An antibody Fv against a GIY-YIG nuclease family protein

Let us begin with a phenylalanine. It sat on a beta strand of our target, a GIY-YIG nuclease family protein from Bacteroidota, and two loops of the starting antibody converged on its ring and backbone. Every structure and every verdict on binding that follows came from computation, not measurement.

The target, possibly one domain of the protein: MYFAYVIQCINFPDYFYKGHCENLEVRLKQHNSLKTKSNKHYAPFRIVYFEPFDTRDQAILKEKYWKTGAGRRYLQKILITVP

The starting Fv: VH: QVQLVQSGAEVKKPGSSVKVSCKASGGSLYNRPVGWVRQAPGQGLEWVGSVLAILDITNYARKFQGRVTITADKSSNIAYMELTSLRFEDTAVYYCARALHNYIIGDDGGIAGPLDVWGQGTTVTVSS VL: QSALTQPPSASGSPGQSVTISCTGTYNDIGRYNLVSWYQQHAGKVPKLMIFEVNRRPSGVPDRFSGSKSGNTASLTVSGLQAEDEADYYCSSPSDDDDADVFGGGTKLTVL

Numbering ran sequentially along each chain, and I will mark antibody residues as heavy-chain or light-chain. Our phenylalanine was the target's F50, on the strand from R46 to P52. Heavy-chain CDR-H3 lay along that strand, while CDR-H1 and CDR-H2 covered F50 and the neighbouring F3, L24 and P52. The light chain met the target's C-terminal helix and tail, from Y74 to T81. A script chose the mutations, and each candidate was built on the running best and compared with it.

1. With heavy-chain L55F and Y103F, predicted binding was far weaker. The leucine, in CDR-H2, had rested against the target's L24 and I47, and the tyrosine, in CDR-H3, against Y49 and I78. The candidate had no reliable bound structure. A ring may have been too bulky for the leucine's place, or the tyrosine's hydroxyl may have mattered; the pair could not tell us which.

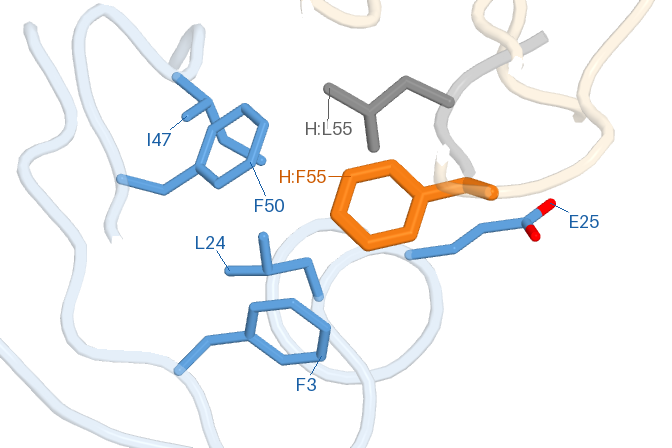
Heavy-chain L55F is shown near the target's L24, I47 and F50, with the old side chain gray, the new one orange and target residues blue. Each close-up shows one of several predicted models, with close polar atoms joined by dashes; the text follows the consensus of the predictions, so the two can differ.

2. Heavy-chain N102I with light-chain N54D sent computed binding sharply down. The CDR-H3 asparagine had lain against the target's F50 and hydrogen-bonded to its backbone, while the CDR-L2 asparagine had bonded to K77. No trustworthy pose emerged. An isoleucine side chain cannot hydrogen-bond, which made it the natural suspect, though it was not tested alone.

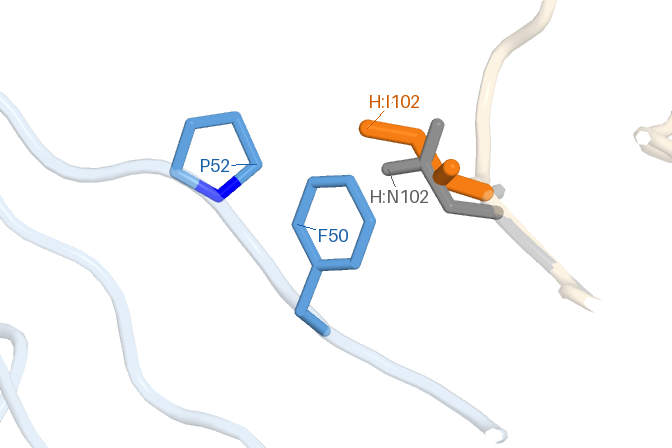
Heavy-chain N102I is shown beside the target's F50 and P52.

3. Heavy-chain G106R and light-chain N54H left predicted affinity about the same. The CDR-H3 glycine had made a backbone hydrogen bond to the target's R46, which the arginine only grazed. The histidine likewise gave up the bond to K77, and light-chain E52 lost its own backbone bond to that lysine. Apparently these polar contacts could be spared, and the starting design remained the running best.

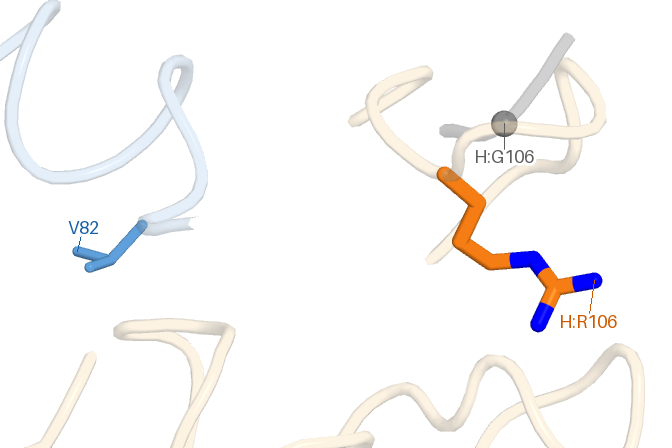
Heavy-chain G106R is shown with the target's V82.

4. Heavy-chain R32Y, on its own, was predicted to bind better. In CDR-H1, both the arginine and the tyrosine leaned on the target's P52, and heavy-chain N31 next door now also reached F3. Aromatic faces stack well on proline rings, so tyrosine plausibly made a firmer seat than a flexible, charged chain. This became the running best.

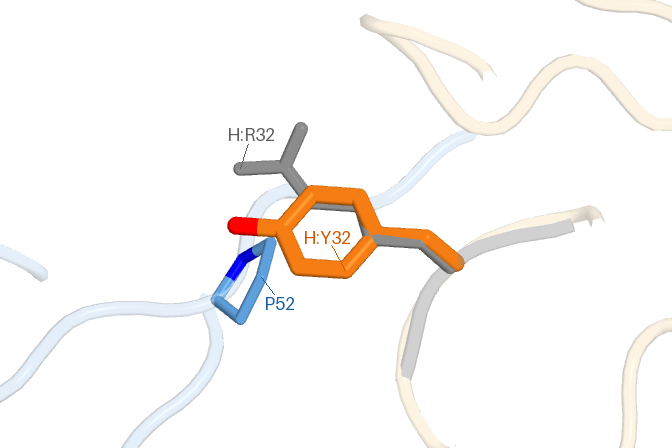
Heavy-chain R32Y is shown against the target's P52.

5. For heavy-chain I104S with light-chain N33D, predicted affinity fell steeply. The CDR-H3 isoleucine had covered the target's I47 and V48 and paired backbone to backbone with V48. The CDR-L1 asparagine had touched K77 and bonded to its backbone. The complex could no longer be modelled with confidence. Serine would remove hydrophobic cover, and aspartate lacks the amide that can donate to a backbone carbonyl, so either might have been responsible.

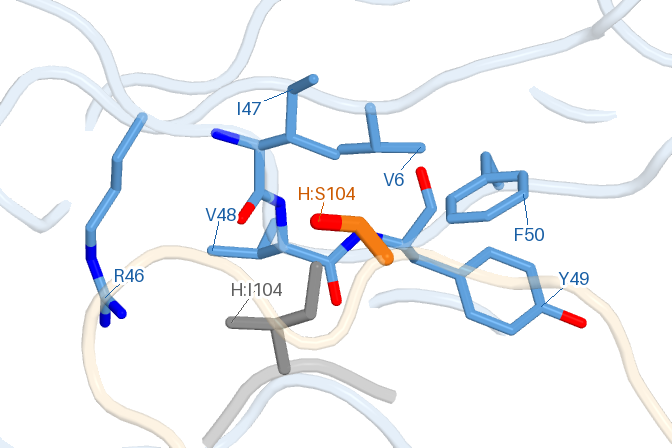
Heavy-chain I104S, laid onto the earlier design's pose, is shown along the target's strand from R46 to F50.

6. Light-chain L34W was predicted to bind much worse. The CDR-L1 leucine had nestled against I78 on the target's helix, and with tryptophan there was no dependable pose. Here one mutation carried the whole effect, and my inference is that the double ring was too large for the space.

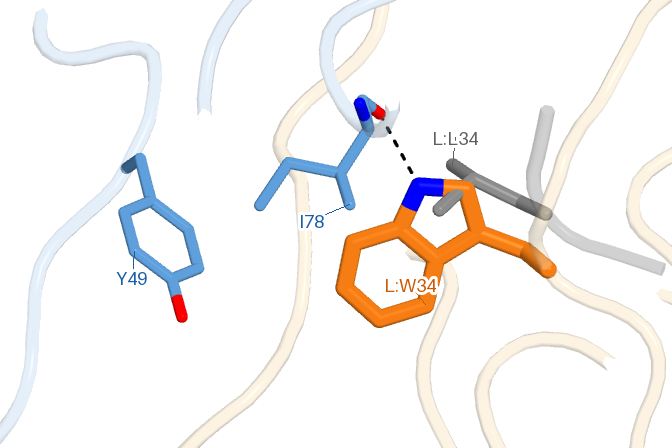
Light-chain L34W is shown near the target's Y49 and I78.

7. After heavy-chain I105S, computed binding went a long way down. This CDR-H3 isoleucine had merely brushed the target's R46, yet the serine candidate found no convincing placement. The contacts did not explain that. Perhaps the side chain helped hold the loop in shape.

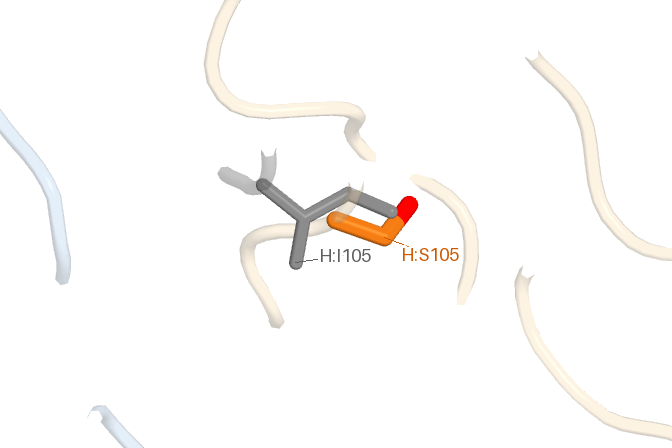
Heavy-chain I105S is shown, with no target residue close enough to draw.

8. Heavy-chain I54V and I104L made no real difference to predicted binding. The CDR-H2 valine still met the target's F3 and F50, and the leucine kept the contacts with I47 and V48, backbone pairing included. Heavy-chain N31 also picked up the target's M1. Swapping one aliphatic side chain for another seemed tolerable here, but neither mutation was carried forward.

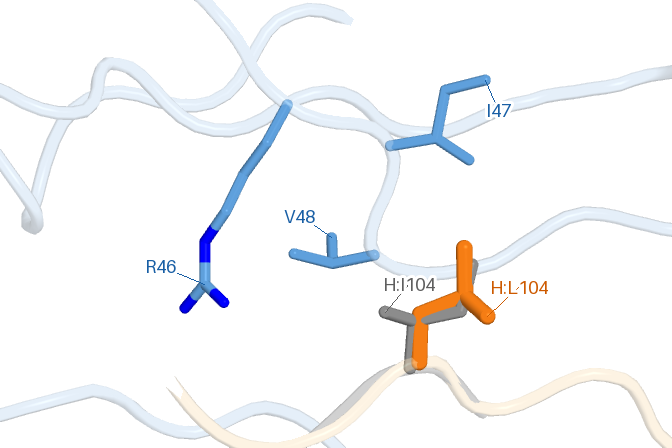
Heavy-chain I104L is shown beside the target's R46, I47 and V48.

9. With heavy-chain N31V and H101K, predicted affinity rose. The valine touched the target's F3 and P52, as the asparagine had. In CDR-H3, the histidine had lain against Y49 and hydrogen-bonded to it; the lysine did both, and added a hydrogen bond to Y74 and a salt bridge with E51. Its length and charge suited that cluster of hydroxyls and carboxylate, although valine also suited its nonpolar neighbours, and the credit could not be divided. Both entered the running best.

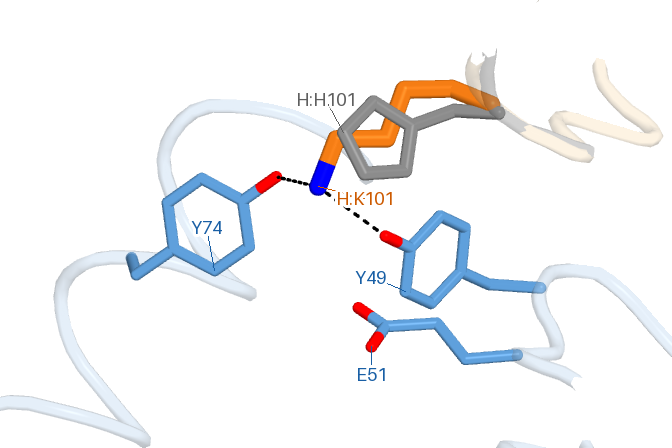
Heavy-chain H101K is shown among the target's Y49, E51 and Y74.

10. Heavy-chain Y32K with I104L gave weaker predicted binding. The lysine still reached the target's P52, but had no ring to lay on it. The leucine held I47 and V48 while missing F50, which the isoleucine had by now been touching. Since I104L had been tolerated in candidate 8, losing the tyrosine seemed the likelier cause.

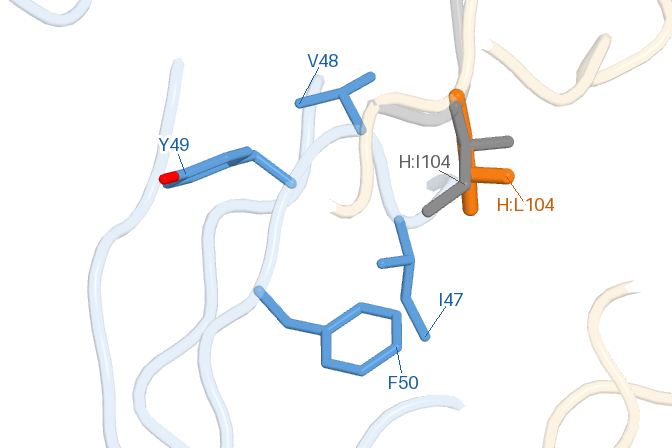
Heavy-chain I104L is shown along the target's I47, V48, Y49 and F50.

11. Heavy-chain Y32L and L55I brought a large fall in predicted affinity. Leucine at 32 had no lasting hold on the target, where tyrosine had met P52. At 55, leucine had engaged L24, I47 and F50, whereas isoleucine only skimmed the last two. Other contacts shifted too: heavy-chain K101 no longer lay against Y49, and light-chain R31 moved from the target's T81 to I80. Both replacements were hydrophobic, so shape evidently counted as well.

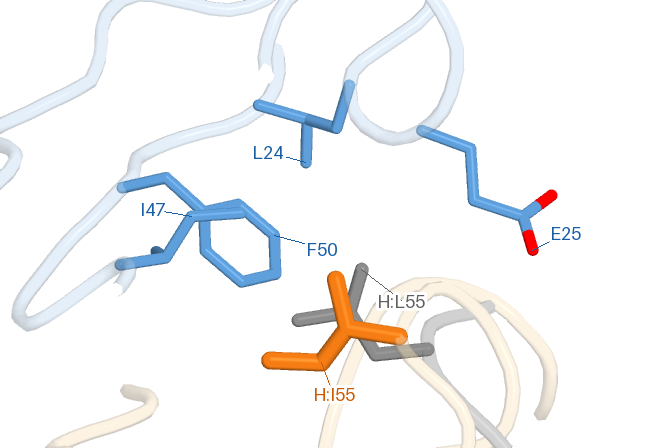
Heavy-chain L55I is shown near the target's L24, I47 and F50.

12. Heavy-chain V31N and light-chain D100W left computed binding essentially level. The restored asparagine kept the target's P52 and lost F3, while the CDR-L3 position made no consistent contact as either residue. This hinted that the valine contributed little by itself, but it stayed in the running best.

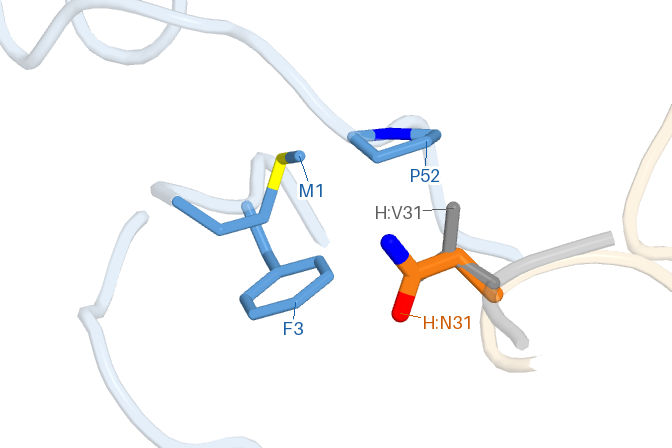
Heavy-chain V31N is shown with the target's M1, F3 and P52.

13. For heavy-chain G106L with light-chain N54D, computed binding went up. The leucine preserved the glycine's backbone bond to the target's R46, and the aspartate turned a hydrogen bond with K77 into a salt bridge. Heavy-chain Y103 let go of I78. The charge pair was the most visible explanation, though the leucine may have helped by restraining the loop. Both were carried forward. Recall that N54D also appeared in candidate 2, whose collapse now pointed more strongly to heavy-chain N102I.

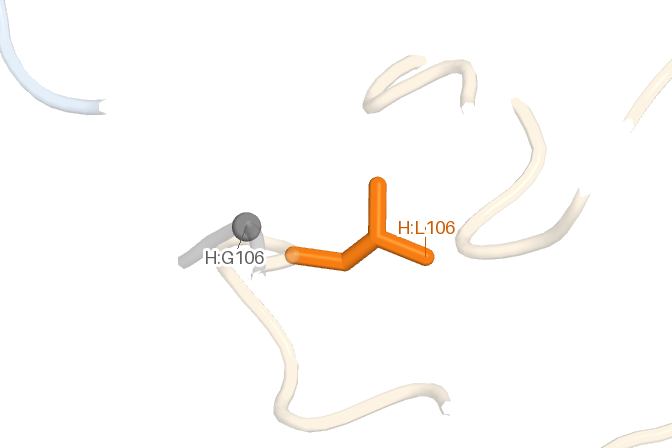
Heavy-chain G106L is shown, with no target residue within drawing distance.

14. Heavy-chain K101H with Y103N was predicted to bind worse. The histidine merely touched the target's E51, without the lysine's salt bridge or its bonds to Y49 and Y74. The new asparagine left Y49 and hydrogen-bonded to the backbone of F50, while heavy-chain N102 moved from F50 to Y49 and Y74, and heavy-chain I104 lost I47. The loop appeared to have slipped along the strand, and its new bonds did not make up for the old.

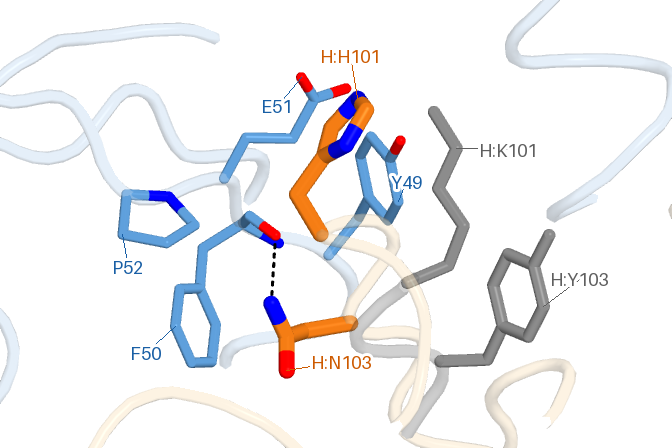
Heavy-chain Y103N and K101H are shown near the target's Y49, F50, E51 and P52, with the old binder laid onto the new pose.

15. With light-chain R55L, predicted binding held about steady. This CDR-L2 arginine had by now only a glancing contact with the target's Y74, and the leucine had an equally faint one with K77. Heavy-chain I105 gained a contact with L79. The position seemed peripheral, and the mutation was not kept.

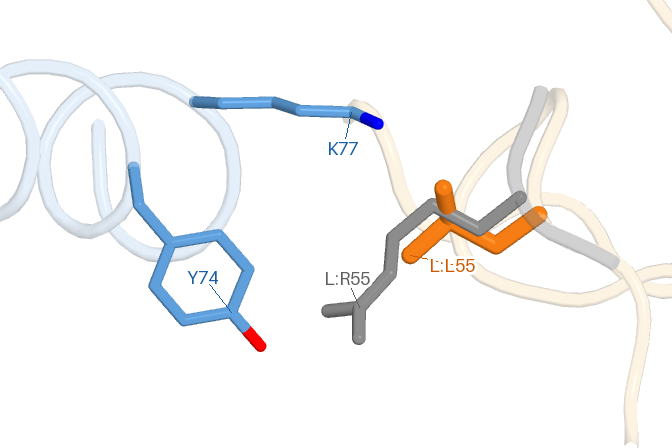
Light-chain R55L is shown near the target's Y74 and K77.

16. Heavy-chain P33I and K101H produced no clear change in predicted affinity. Neither residue at 33, in CDR-H1, held on to the target. The histidine kept Y49 but lost Y74 and E51, and heavy-chain N102 lost its bond to the F50 backbone. Meanwhile, light-chain R55 bonded to Y74 and light-chain R31 paired with the backbone of V82, perhaps compensating. So the lysine's salt bridge did not look indispensable, although the running best retained it.

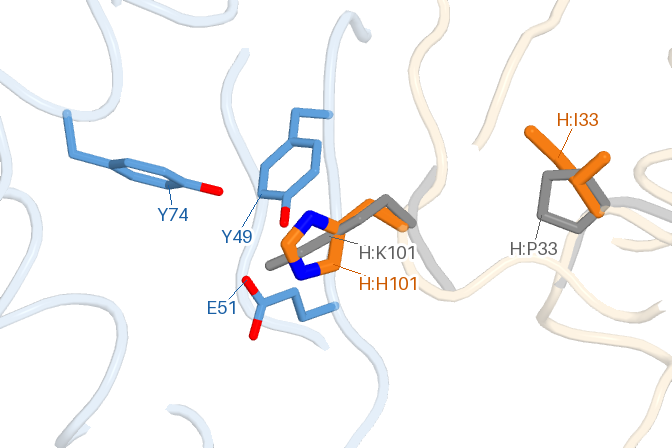
Heavy-chain K101H and P33I are shown with the target's Y49, E51 and Y74.

17. Heavy-chain Y103N with light-chain R55L lowered computed binding. Again the asparagine traded the target's Y49 for F50, and heavy-chain N102 moved onto Y49 and Y74, both of which heavy-chain K101 lost. The leucine scarcely reached Y74 and K77. Since R55L alone had been neutral, suspicion fell on Y103N.

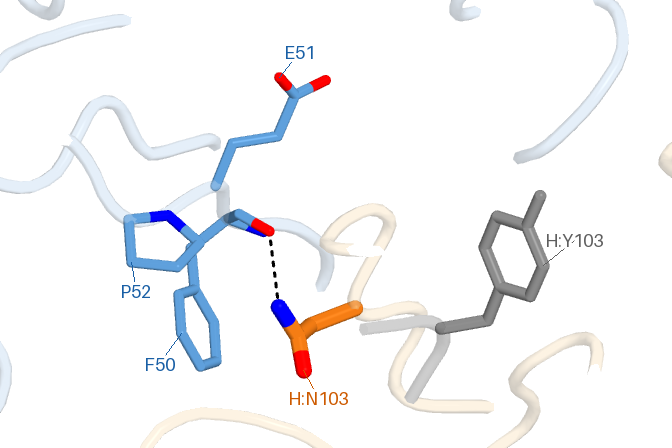
Heavy-chain Y103N is shown near the target's F50, E51 and P52, with the old binder laid onto the new pose.

18. With heavy-chain Y103N alone, predicted binding was weaker. The asparagine once more abandoned the target's Y49 for F50. Heavy-chain N102 lost its bond to the F50 backbone, and heavy-chain I104 lost both I47 and its backbone pairing with V48; a new bond from light-chain R55 to Y74 did not compensate. This isolated the mutation, and suggested that the tyrosine resting on Y49 had kept CDR-H3 aligned with the strand.

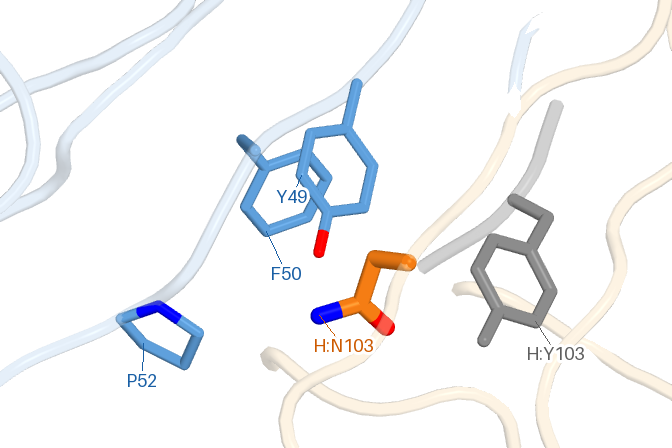
Heavy-chain Y103N is shown beside the target's Y49, F50 and P52, with the old binder laid onto the new pose.

The overall best was therefore candidate 13, carrying heavy-chain N31V, R32Y, H101K and G106L with light-chain N54D. It was predicted to bind far better than the start, through a confidently modelled interface.

Its sequence: VH: QVQLVQSGAEVKKPGSSVKVSCKASGGSLYVYPVGWVRQAPGQGLEWVGSVLAILDITNYARKFQGRVTITADKSSNIAYMELTSLRFEDTAVYYCARALKNYIILDDGGIAGPLDVWGQGTTVTVSS VL: QSALTQPPSASGSPGQSVTISCTGTYNDIGRYNLVSWYQQHAGKVPKLMIFEVDRRPSGVPDRFSGSKSGNTASLTVSGLQAEDEADYYCSSPSDDDDADVFGGGTKLTVL

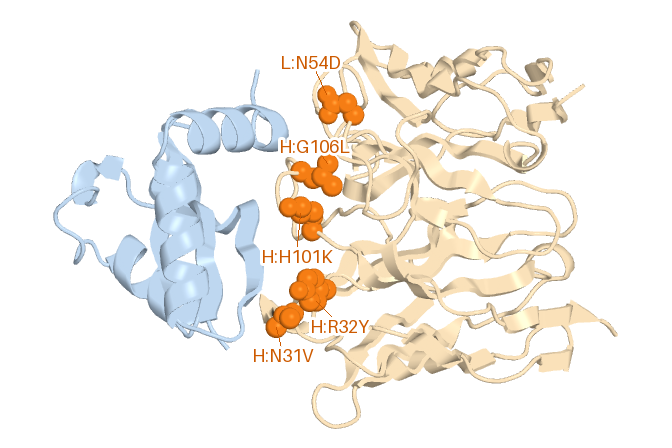
The whole final complex is shown with the target pale blue, the binder pale orange and the side chains that differ from the start as orange spheres.

So what did this target want? The predictions favored, above all, a CDR-H3 aligned with the strand from R46 to F50. In the heavy chain, that meant asparagine at 102 for the F50 backbone, tyrosine at 103 against Y49, isoleucine or perhaps leucine at 104 over I47 and V48, and isoleucine at 105. Around that core, they favored heavy-chain Y32 on the target's P52, aliphatic residues at heavy-chain 52 and 54 against F50, heavy-chain L55 against L24 and I47, and light-chain L34 against I78.

They also favored complementary charges, heavy-chain K101 near the target's E51 and light-chain D54 near K77, though each arrived with a second mutation and neither was shown to be essential. The clearest things to avoid were tryptophan at light-chain 34, serine at heavy-chain 105 and asparagine at heavy-chain 103, each of which weakened predicted binding by itself. With less certainty, because they came in pairs, the predictions also disfavored replacing heavy-chain L55 or N102, putting serine at heavy-chain 104 or aspartate at light-chain 33, and giving up the aromatic ring at heavy-chain 32.